# Nanobody design against an ArsR-type helix-turn-helix protein

An aspartate sits in a loop just past a short helix of the target, an HTH arsR-type domain-containing protein from a candidate-phyla bacterium. It marks one side of a site that extends over neighbouring helices to another loop and a strand. All structures and outcomes here are computed predictions about the interface, not measurements.

Target sequence: MNNLQLHEQYLKVLASKKRLHILLYLRRNKLATVNELADAIDLKKQATSKHLRILRLAKIVKPNKKGLFVKYRLALPQEKMVRQVLSVIQ

Starting nanobody (VHH): QVQLVESGGGLVQAGGSLRLSCAASGSVYNILRMGWYRQAPGKERELVAAIAEFGTLRYADSVKGRFTISRDNAKNTVYLQMNSLKPEDTAVYYCNFRQRNRDYSKGPIATYWGKGTPVTVSS

The predicted pose of the binder on its target:
Amino acid sequence: MNNLQLHEQYLKVLASKKRLHILLYLRRNKLATVNELADAIDLKKQATSKHLRILRLAKIVKPNKKGLFVKYRLALPQEKMVRQVLSVIQ
Amino acid sequence: QVQLVESGGGLVQAGGSLRLSCAASGSVYNILRMGWYRQAPGKERELVAAIAEFGTLRYADSVKGRFTISRDNAKNTVYLQMNSLKPEDTAVYYCNFRQRNRDYSKGPIATYWGKGTPVTVSS
């Protein structure tokens, strides 16, 4: 996959206000369950999980099972294209 | 641990306006969603309006165009401006806050309800 194809795939994944809100929430709060995110972005749990799956398959977020609940975090190391987009959004 | 105090209810003539307020105090941490519900006698409590952390608004169809939800995050307060009131809006109005739990042993989300503020709209 060439560099432009990779950039296009990341841009497509990031082309969602709901997914960008998930990323902003995780940047601020570090860890989050699906339930928290669903309330914060005003979606049902299942729709929120679908967005998290898209972000997880793109390796932008990772699940972390600790204790009773699965918690998501931003992946580390994070892809350069994703870091640059996150640096310019509020 | 979080106390919700509603104000602004009362008796008003049809066509009139009221502004409800609900302030949260106590262990306020990370508010995910704020909203207003109402319950008329003999009916189930229903959502009136909600505002999520990132600003998404939700309104019941029966109040769209007449009611406006807003918030002041610095004061942990949510408002409901109710215009063009109808007798059908008569109910007890409850504020609802949902916040992130710091301790997940009781679940990831804590839910709080106010005691309610009565609104009566006369013809």

Residues are numbered sequentially along each chain, not by an antibody scheme. That aspartate is target Asp42, and it starts out in salt bridges with nanobody Arg33 and Arg58. Every mutation is in the nanobody, and each mutant is compared with the template, the best design so far.

## 1. Pro108→Asp

Pro108→Asp, in CDR3, is predicted to be advantageous. The proline rests against target Thr33, Asn35 and Phe69. Aspartate keeps those contacts and adds hydrogen bonds to Thr33 and Asn35, while nanobody Tyr104 settles against target Glu36. The gain probably comes from giving the target's hydroxyl and amide groups a partner, which proline's ring cannot do. This mutant becomes the template.

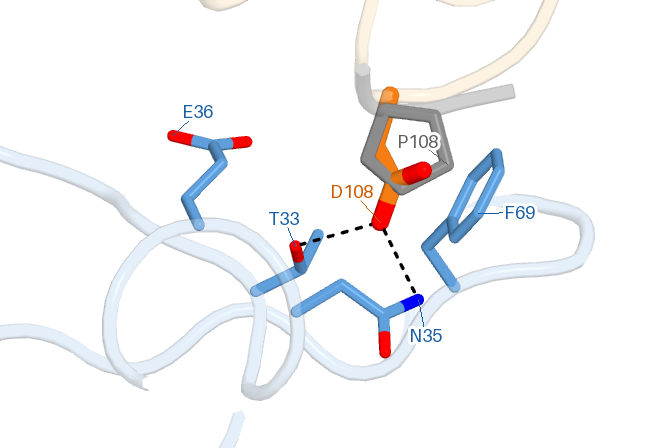
Pro108→Asp beside target Thr33, Asn35, Glu36 and Phe69, with the old side chain in gray, the new one in orange and target residues in blue. Only one of the repeated predictions is pictured each time, with dashes for its possible hydrogen bonds; a bond that most other predictions lack is treated as absent in the text.

## 2. Arg58→Asn and Arg98→Lys

With Arg58→Asn in CDR2 and Arg98→Lys in CDR3, the modelled interface deteriorates. The short, neutral Asn58 hardly reaches target Asp42, so that salt bridge disappears. Lys98 keeps the salt bridge to target Asp39 but not arginine's close packing. Nanobody Phe54 also loses its backbone hydrogen bond to target Ala40. Either mutation could be responsible, and neither is kept.

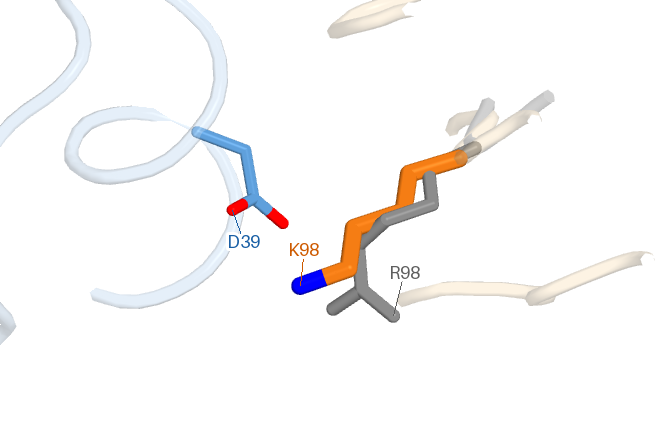
Arg98→Lys next to target Asp39.

## 3. Ala52→Lys

The predicted effect of Ala52→Lys, in CDR2, is strongly negative. Alanine lies against target Asp42, so a positive charge might seem welcome, yet the mutant cannot be placed reliably on the target. A likely explanation is that lysine is too long for the space. Ala52 stays.

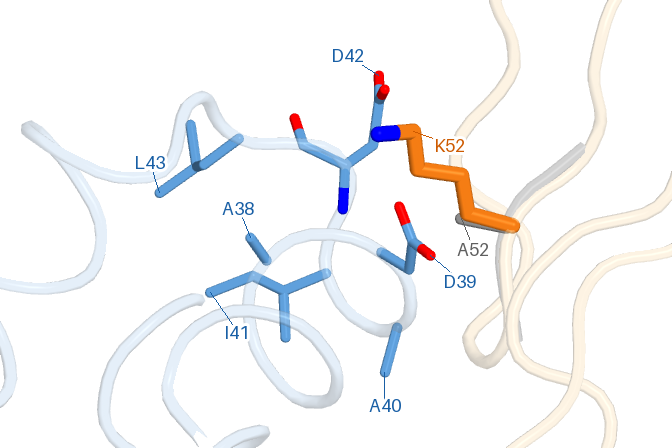
Ala52→Lys overlaid on the template's pose, near target Asp39, Ala40, Ile41 and Asp42.

## 4. Glu53→Ile and Phe54→Leu

The CDR2 mutant carrying Glu53→Ile and Phe54→Leu is less likely to bind, by the model. Ile53 touches only target Ala40, giving up glutamate's contact with Tyr25, salt bridge to Arg28 and backbone hydrogen bond to Ala40. Phe54 nestles among target His21, Leu24, Tyr25, Ala40 and Ile41, whereas leucine reaches just His21 and Ala40, keeping the backbone bond. Contacts from nanobody Ala52 to target Asp42 and from nanobody Arg100 to target Asn29 also go.

An underfilled hydrophobic patch is a plausible cause, although the paired mutations cannot be separated. The template is unchanged.

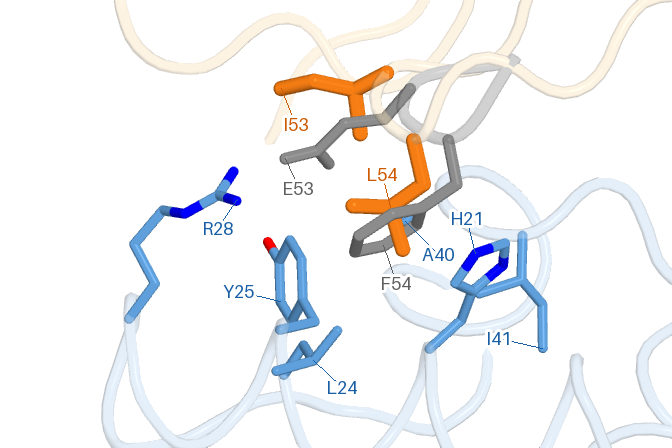
Glu53→Ile and Phe54→Leu with target His21, Leu24, Tyr25, Arg28, Ala40 and Ile41.

## 5. Phe54→Trp and Asp108→Phe

Combining Phe54→Trp with Asp108→Phe is predicted to be very damaging. No dependable binding geometry emerges, so the new contacts are unknown. Tryptophan may overfill the patch beside target His21 and Tyr25, and Phe108 cannot make aspartate's hydrogen bonds to target Thr33 and Asn35. Both mutations are dropped.

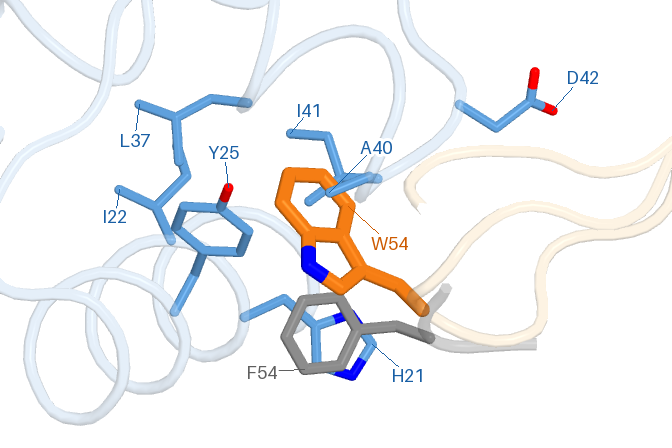
Phe54→Trp superimposed on the template's pose, among target His21, Tyr25, Ala40 and Ile41.

## 6. Tyr104→Trp

Tyr104→Trp, in CDR3, is predicted to be tolerated, with no real change. Tyrosine lies across target Thr33, Glu36, Phe69 and Lys71 and hydrogen-bonds to Glu36. Tryptophan loses that bond but spreads onto target Leu31 and Ala32, and the wider coverage seems to offset the loss. The template keeps Tyr104.

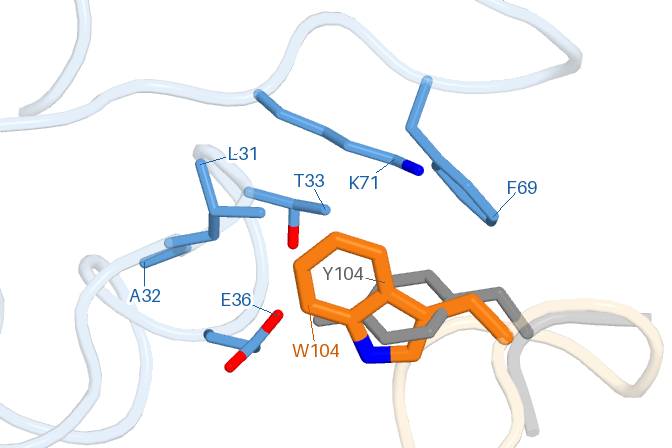
Tyr104→Trp against target Leu31, Ala32, Thr33, Glu36, Phe69 and Lys71.

## 7. Arg100→Phe and Tyr104→Phe

The modelled interface deteriorates sharply under the CDR3 pair Arg100→Phe and Tyr104→Phe. In the template, Arg100 forms a salt bridge with target Glu36 and hydrogen-bonds to Asn29 and the Leu31 backbone. Phenylalanine can do none of this, and at 104 it also lacks the hydroxyl that bonds to Glu36. Stripping that carboxylate of these partners may be why the complex has no trustworthy arrangement. Neither mutation is carried forward.

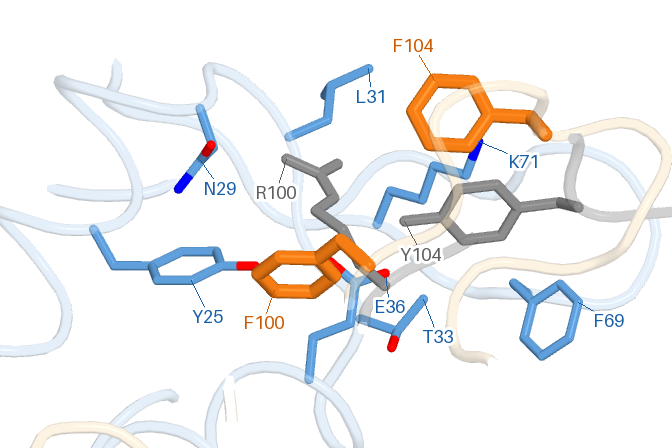
Arg100→Phe and Tyr104→Phe laid over the template's pose, near target Asn29, Leu31, Thr33, Glu36 and Phe69.

## 8. Thr111→Val

Thr111→Val has a neutral predicted effect. Neither side chain at this CDR3 position makes lasting contact with the target, which presumably leaves the interface indifferent to swapping a hydroxyl for a methyl. Thr111 remains.

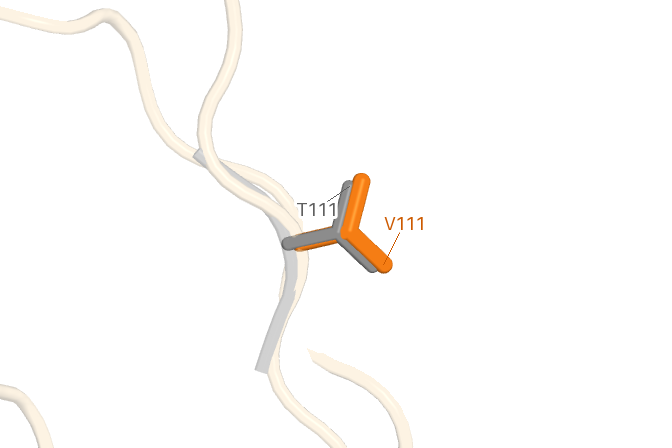
Thr111→Val, with no target residue near enough to draw.

## 9. Arg100→Phe and Ile109→Tyr

Arg100→Phe together with Ile109→Tyr makes the nanobody much less likely to bind, by the model. Its position on the target becomes uncertain. Arginine's polar bonds are again unavailable, and tyrosine may crowd the spot where CDR3's Ile109 meets target Asn35 and Glu36. The mutation shared with mutant 7 casts suspicion on Phe100 without isolating it. The template stands.

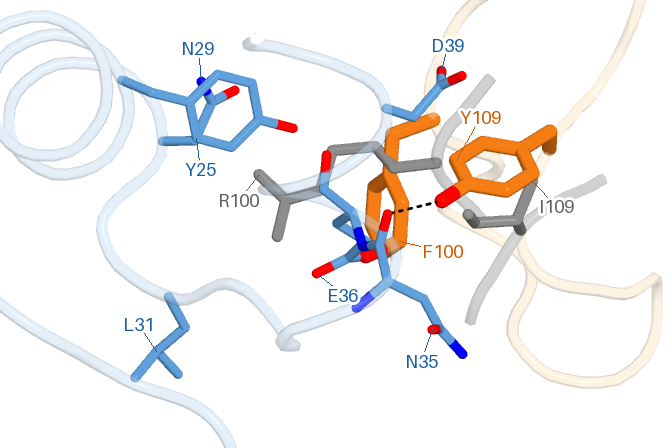
Arg100→Phe and Ile109→Tyr with target Asn29, Leu31, Asn35, Glu36 and Asp39.

## 10. Leu57→Pro and Arg100→Leu

Leu57→Pro in CDR2, paired with Arg100→Leu, has a strongly negative predicted effect. Leu100 still touches target Glu36, but the salt bridge and the bonds to Asn29 and Leu31 are gone. Leu57 only grazes target Asp42, and proline makes no stable contact. Nanobody Phe54, Thr56 and Tyr104 lose packing against target Ala40, Asp42 and Glu36, respectively.

The result again suggests that a hydrophobic residue suits position 100 poorly, though proline may also distort CDR2. The mutant is set aside.

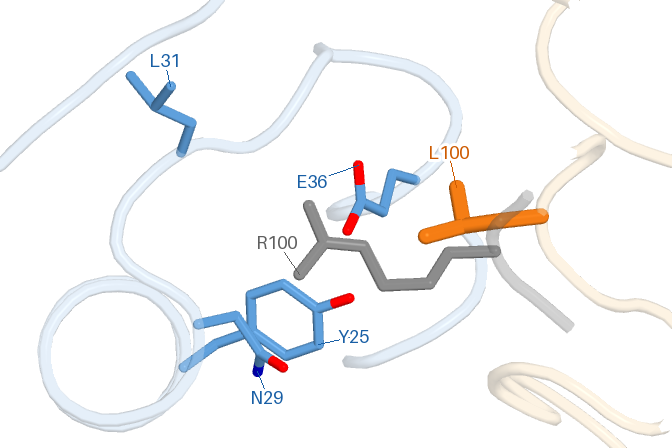
Arg100→Leu facing target Tyr25, Asn29, Leu31 and Glu36.

## 11. Phe54→Tyr

Phe54→Tyr is predicted to be damaging. The ring still meets target His21, Leu24 and Tyr25, and gains a hydrogen bond to the Tyr25 backbone. However, it loses Ala40 and Ile41, including the backbone bond to Ala40, and nanobody Arg100 no longer lies snugly against target Asn29. Accommodating the hydroxyl apparently shifts the ring out of its seat, costing more than the new bond returns. Phe54 is retained.

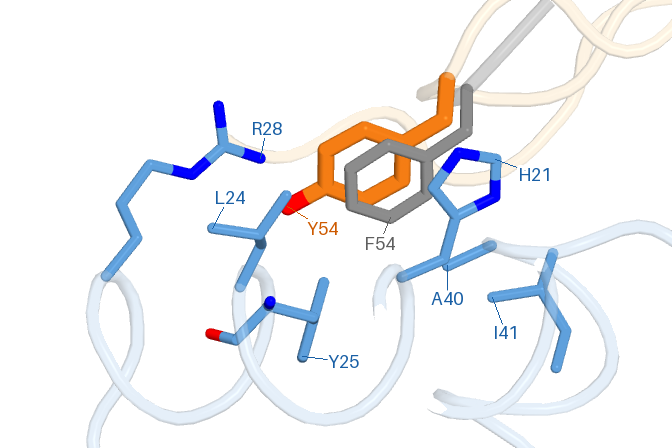
Phe54→Tyr among target His21, Leu24, Tyr25, Arg28, Ala40 and Ile41.

## 12. Thr56→Tyr and Ile109→Val

The modelled interface improves with Thr56→Tyr in CDR2 and Ile109→Val. Threonine touches only target Asp42. Tyrosine extends to Lys17, Lys18, His21 and Ile41 as well, and hydrogen-bonds to His21. Val109 preserves the contacts with target Asn35 and Glu36. Nanobody Arg58 gains packing against Asp42, while nanobody Glu53 loses its backbone bond to target Ala40.

The added coverage makes Tyr56 the likelier contributor, though it is not tested alone. Both mutations enter the template.

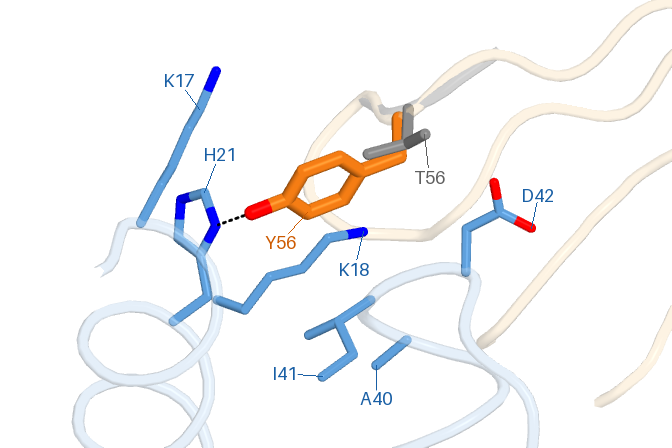
Thr56→Tyr beside target Lys17, Lys18, His21, Ile41 and Asp42.

## 13. Tyr56→Glu and Arg58→Val

Tyr56→Glu plus Arg58→Val is predicted to be severely damaging. Glutamate keeps a hydrogen bond to target His21 but loses the ring's broad packing, and forms no salt bridge with the nearby target lysines. Val58 scarcely meets target Asp42, and nanobody Arg100 loses packing against target Asn29. Acidic Asp42 thus loses a positive partner and gains a negative neighbour, which may compound the lost coverage. Tyr56 and Arg58 stay.

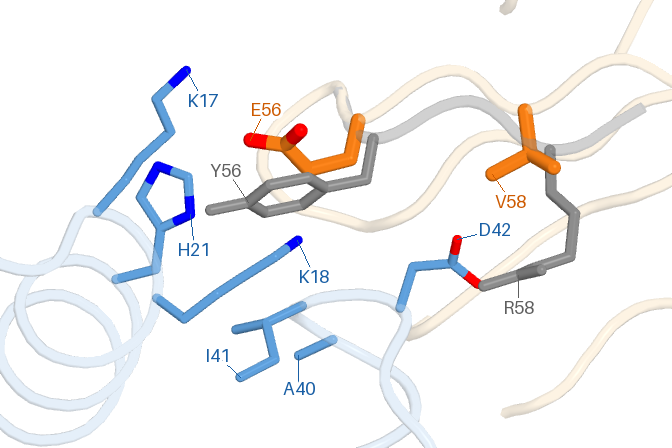
Tyr56→Glu and Arg58→Val with target Lys17, Lys18, His21, Ile41 and Asp42.

## 14. Ala52→Thr and Glu53→Val

With Ala52→Thr and Glu53→Val, the nanobody is more likely to bind, by the model. Thr52 keeps the contact with target Asp42, leans on Ala40 and hydrogen-bonds to its backbone. Val53 touches only Ala40, giving up target Tyr25 and the salt bridge to Arg28. Also lost are the nanobody's Phe54 backbone bond to Ala40, Arg58 packing against Asp42 and Arg100 hydrogen bond to Asn29.

Threonine may fill a small polar niche, but with so many losses the contacts do not fully explain the gain. This mutant is the new template.

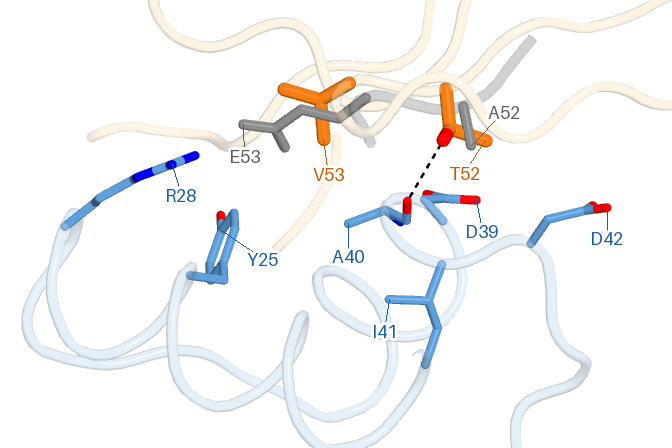
Ala52→Thr and Glu53→Val near target Tyr25, Arg28, Ala40 and Asp42.

## 15. Tyr56→Arg

Under Tyr56→Arg, the modelled interface deteriorates markedly. Arginine retains only the packing against target Asp42, loses the His21 hydrogen bond and brings its positive charge close to target Lys18. Repulsion and lost coverage probably both contribute. The template keeps its tyrosine.

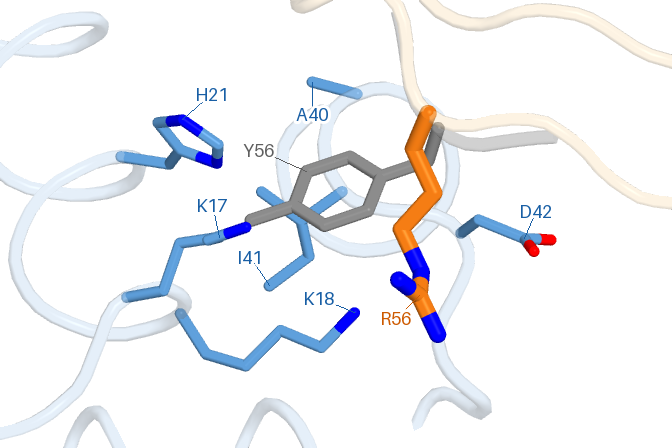
Tyr56→Arg next to target Lys17, Lys18, His21, Ile41 and Asp42.

## 16. Thr52→Ser and Tyr56→Thr

The predicted effect of Thr52→Ser with Tyr56→Thr is negative. Serine preserves the hydrogen bond to the target Ala40 backbone but, lacking threonine's methyl, no longer fits closely against Ala40 and Asp42. Thr56 again reaches only Asp42. Both smaller side chains cover less of the target, which likely explains the decline, and neither is adopted.

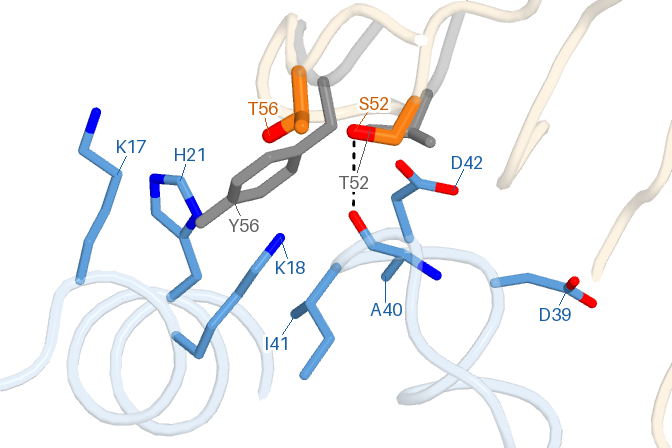
Thr52→Ser and Tyr56→Thr with target Lys17, Lys18, His21, Ala40, Ile41 and Asp42.

## The resulting design

Mutant 14 is the best overall, carrying Ala52→Thr, Glu53→Val, Thr56→Tyr, Pro108→Asp and Ile109→Val. Its interface is predicted with confidence and rates far above that of the starting nanobody.

Final sequence: QVQLVESGGGLVQAGGSLRLSCAASGSVYNILRMGWYRQAPGKERELVAAITVFGYLRYADSVKGRFTISRDNAKNTVYLQMNSLKPEDTAVYYCNFRQRNRDYSKGDVATYWGKGTPVTVSS

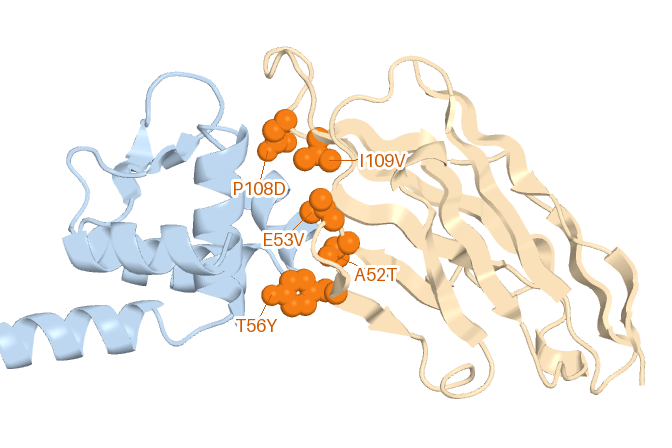
The final complex, with the target in pale blue, the nanobody in pale orange and side chains that differ from the start as orange spheres.

## What the target wants from a binder

In CDR2, the predictions favor phenylalanine at 54, filling the patch around target Leu24, Tyr25 and Ile41, and tyrosine at 56, spanning Lys17, Lys18 and His21. Position 52 suits a compact residue such as threonine that can bond to the target Ala40 backbone. Alongside it, valine is acceptable at 53, so a salt bridge to target Arg28 appears dispensable.

Along the target's acidic residues, they favor keeping arginines: 58 for Asp42, 98 for Asp39 and 100 for Glu36, although the evidence comes from paired mutations. CDR3 also does well with aspartate at 108 for target Thr33 and Asn35, tyrosine or tryptophan at 104, and valine or isoleucine at 109. The nanobody's CDR1 residues Asn30, Leu32 and Arg33 contact the target but are untested.

The predictions argue against lysine at 52, tyrosine at 54 and arginine at 56. With less certainty, they also disfavor leucine or tryptophan at 54, glutamate or a small residue at 56, and hydrophobic replacements for Arg100.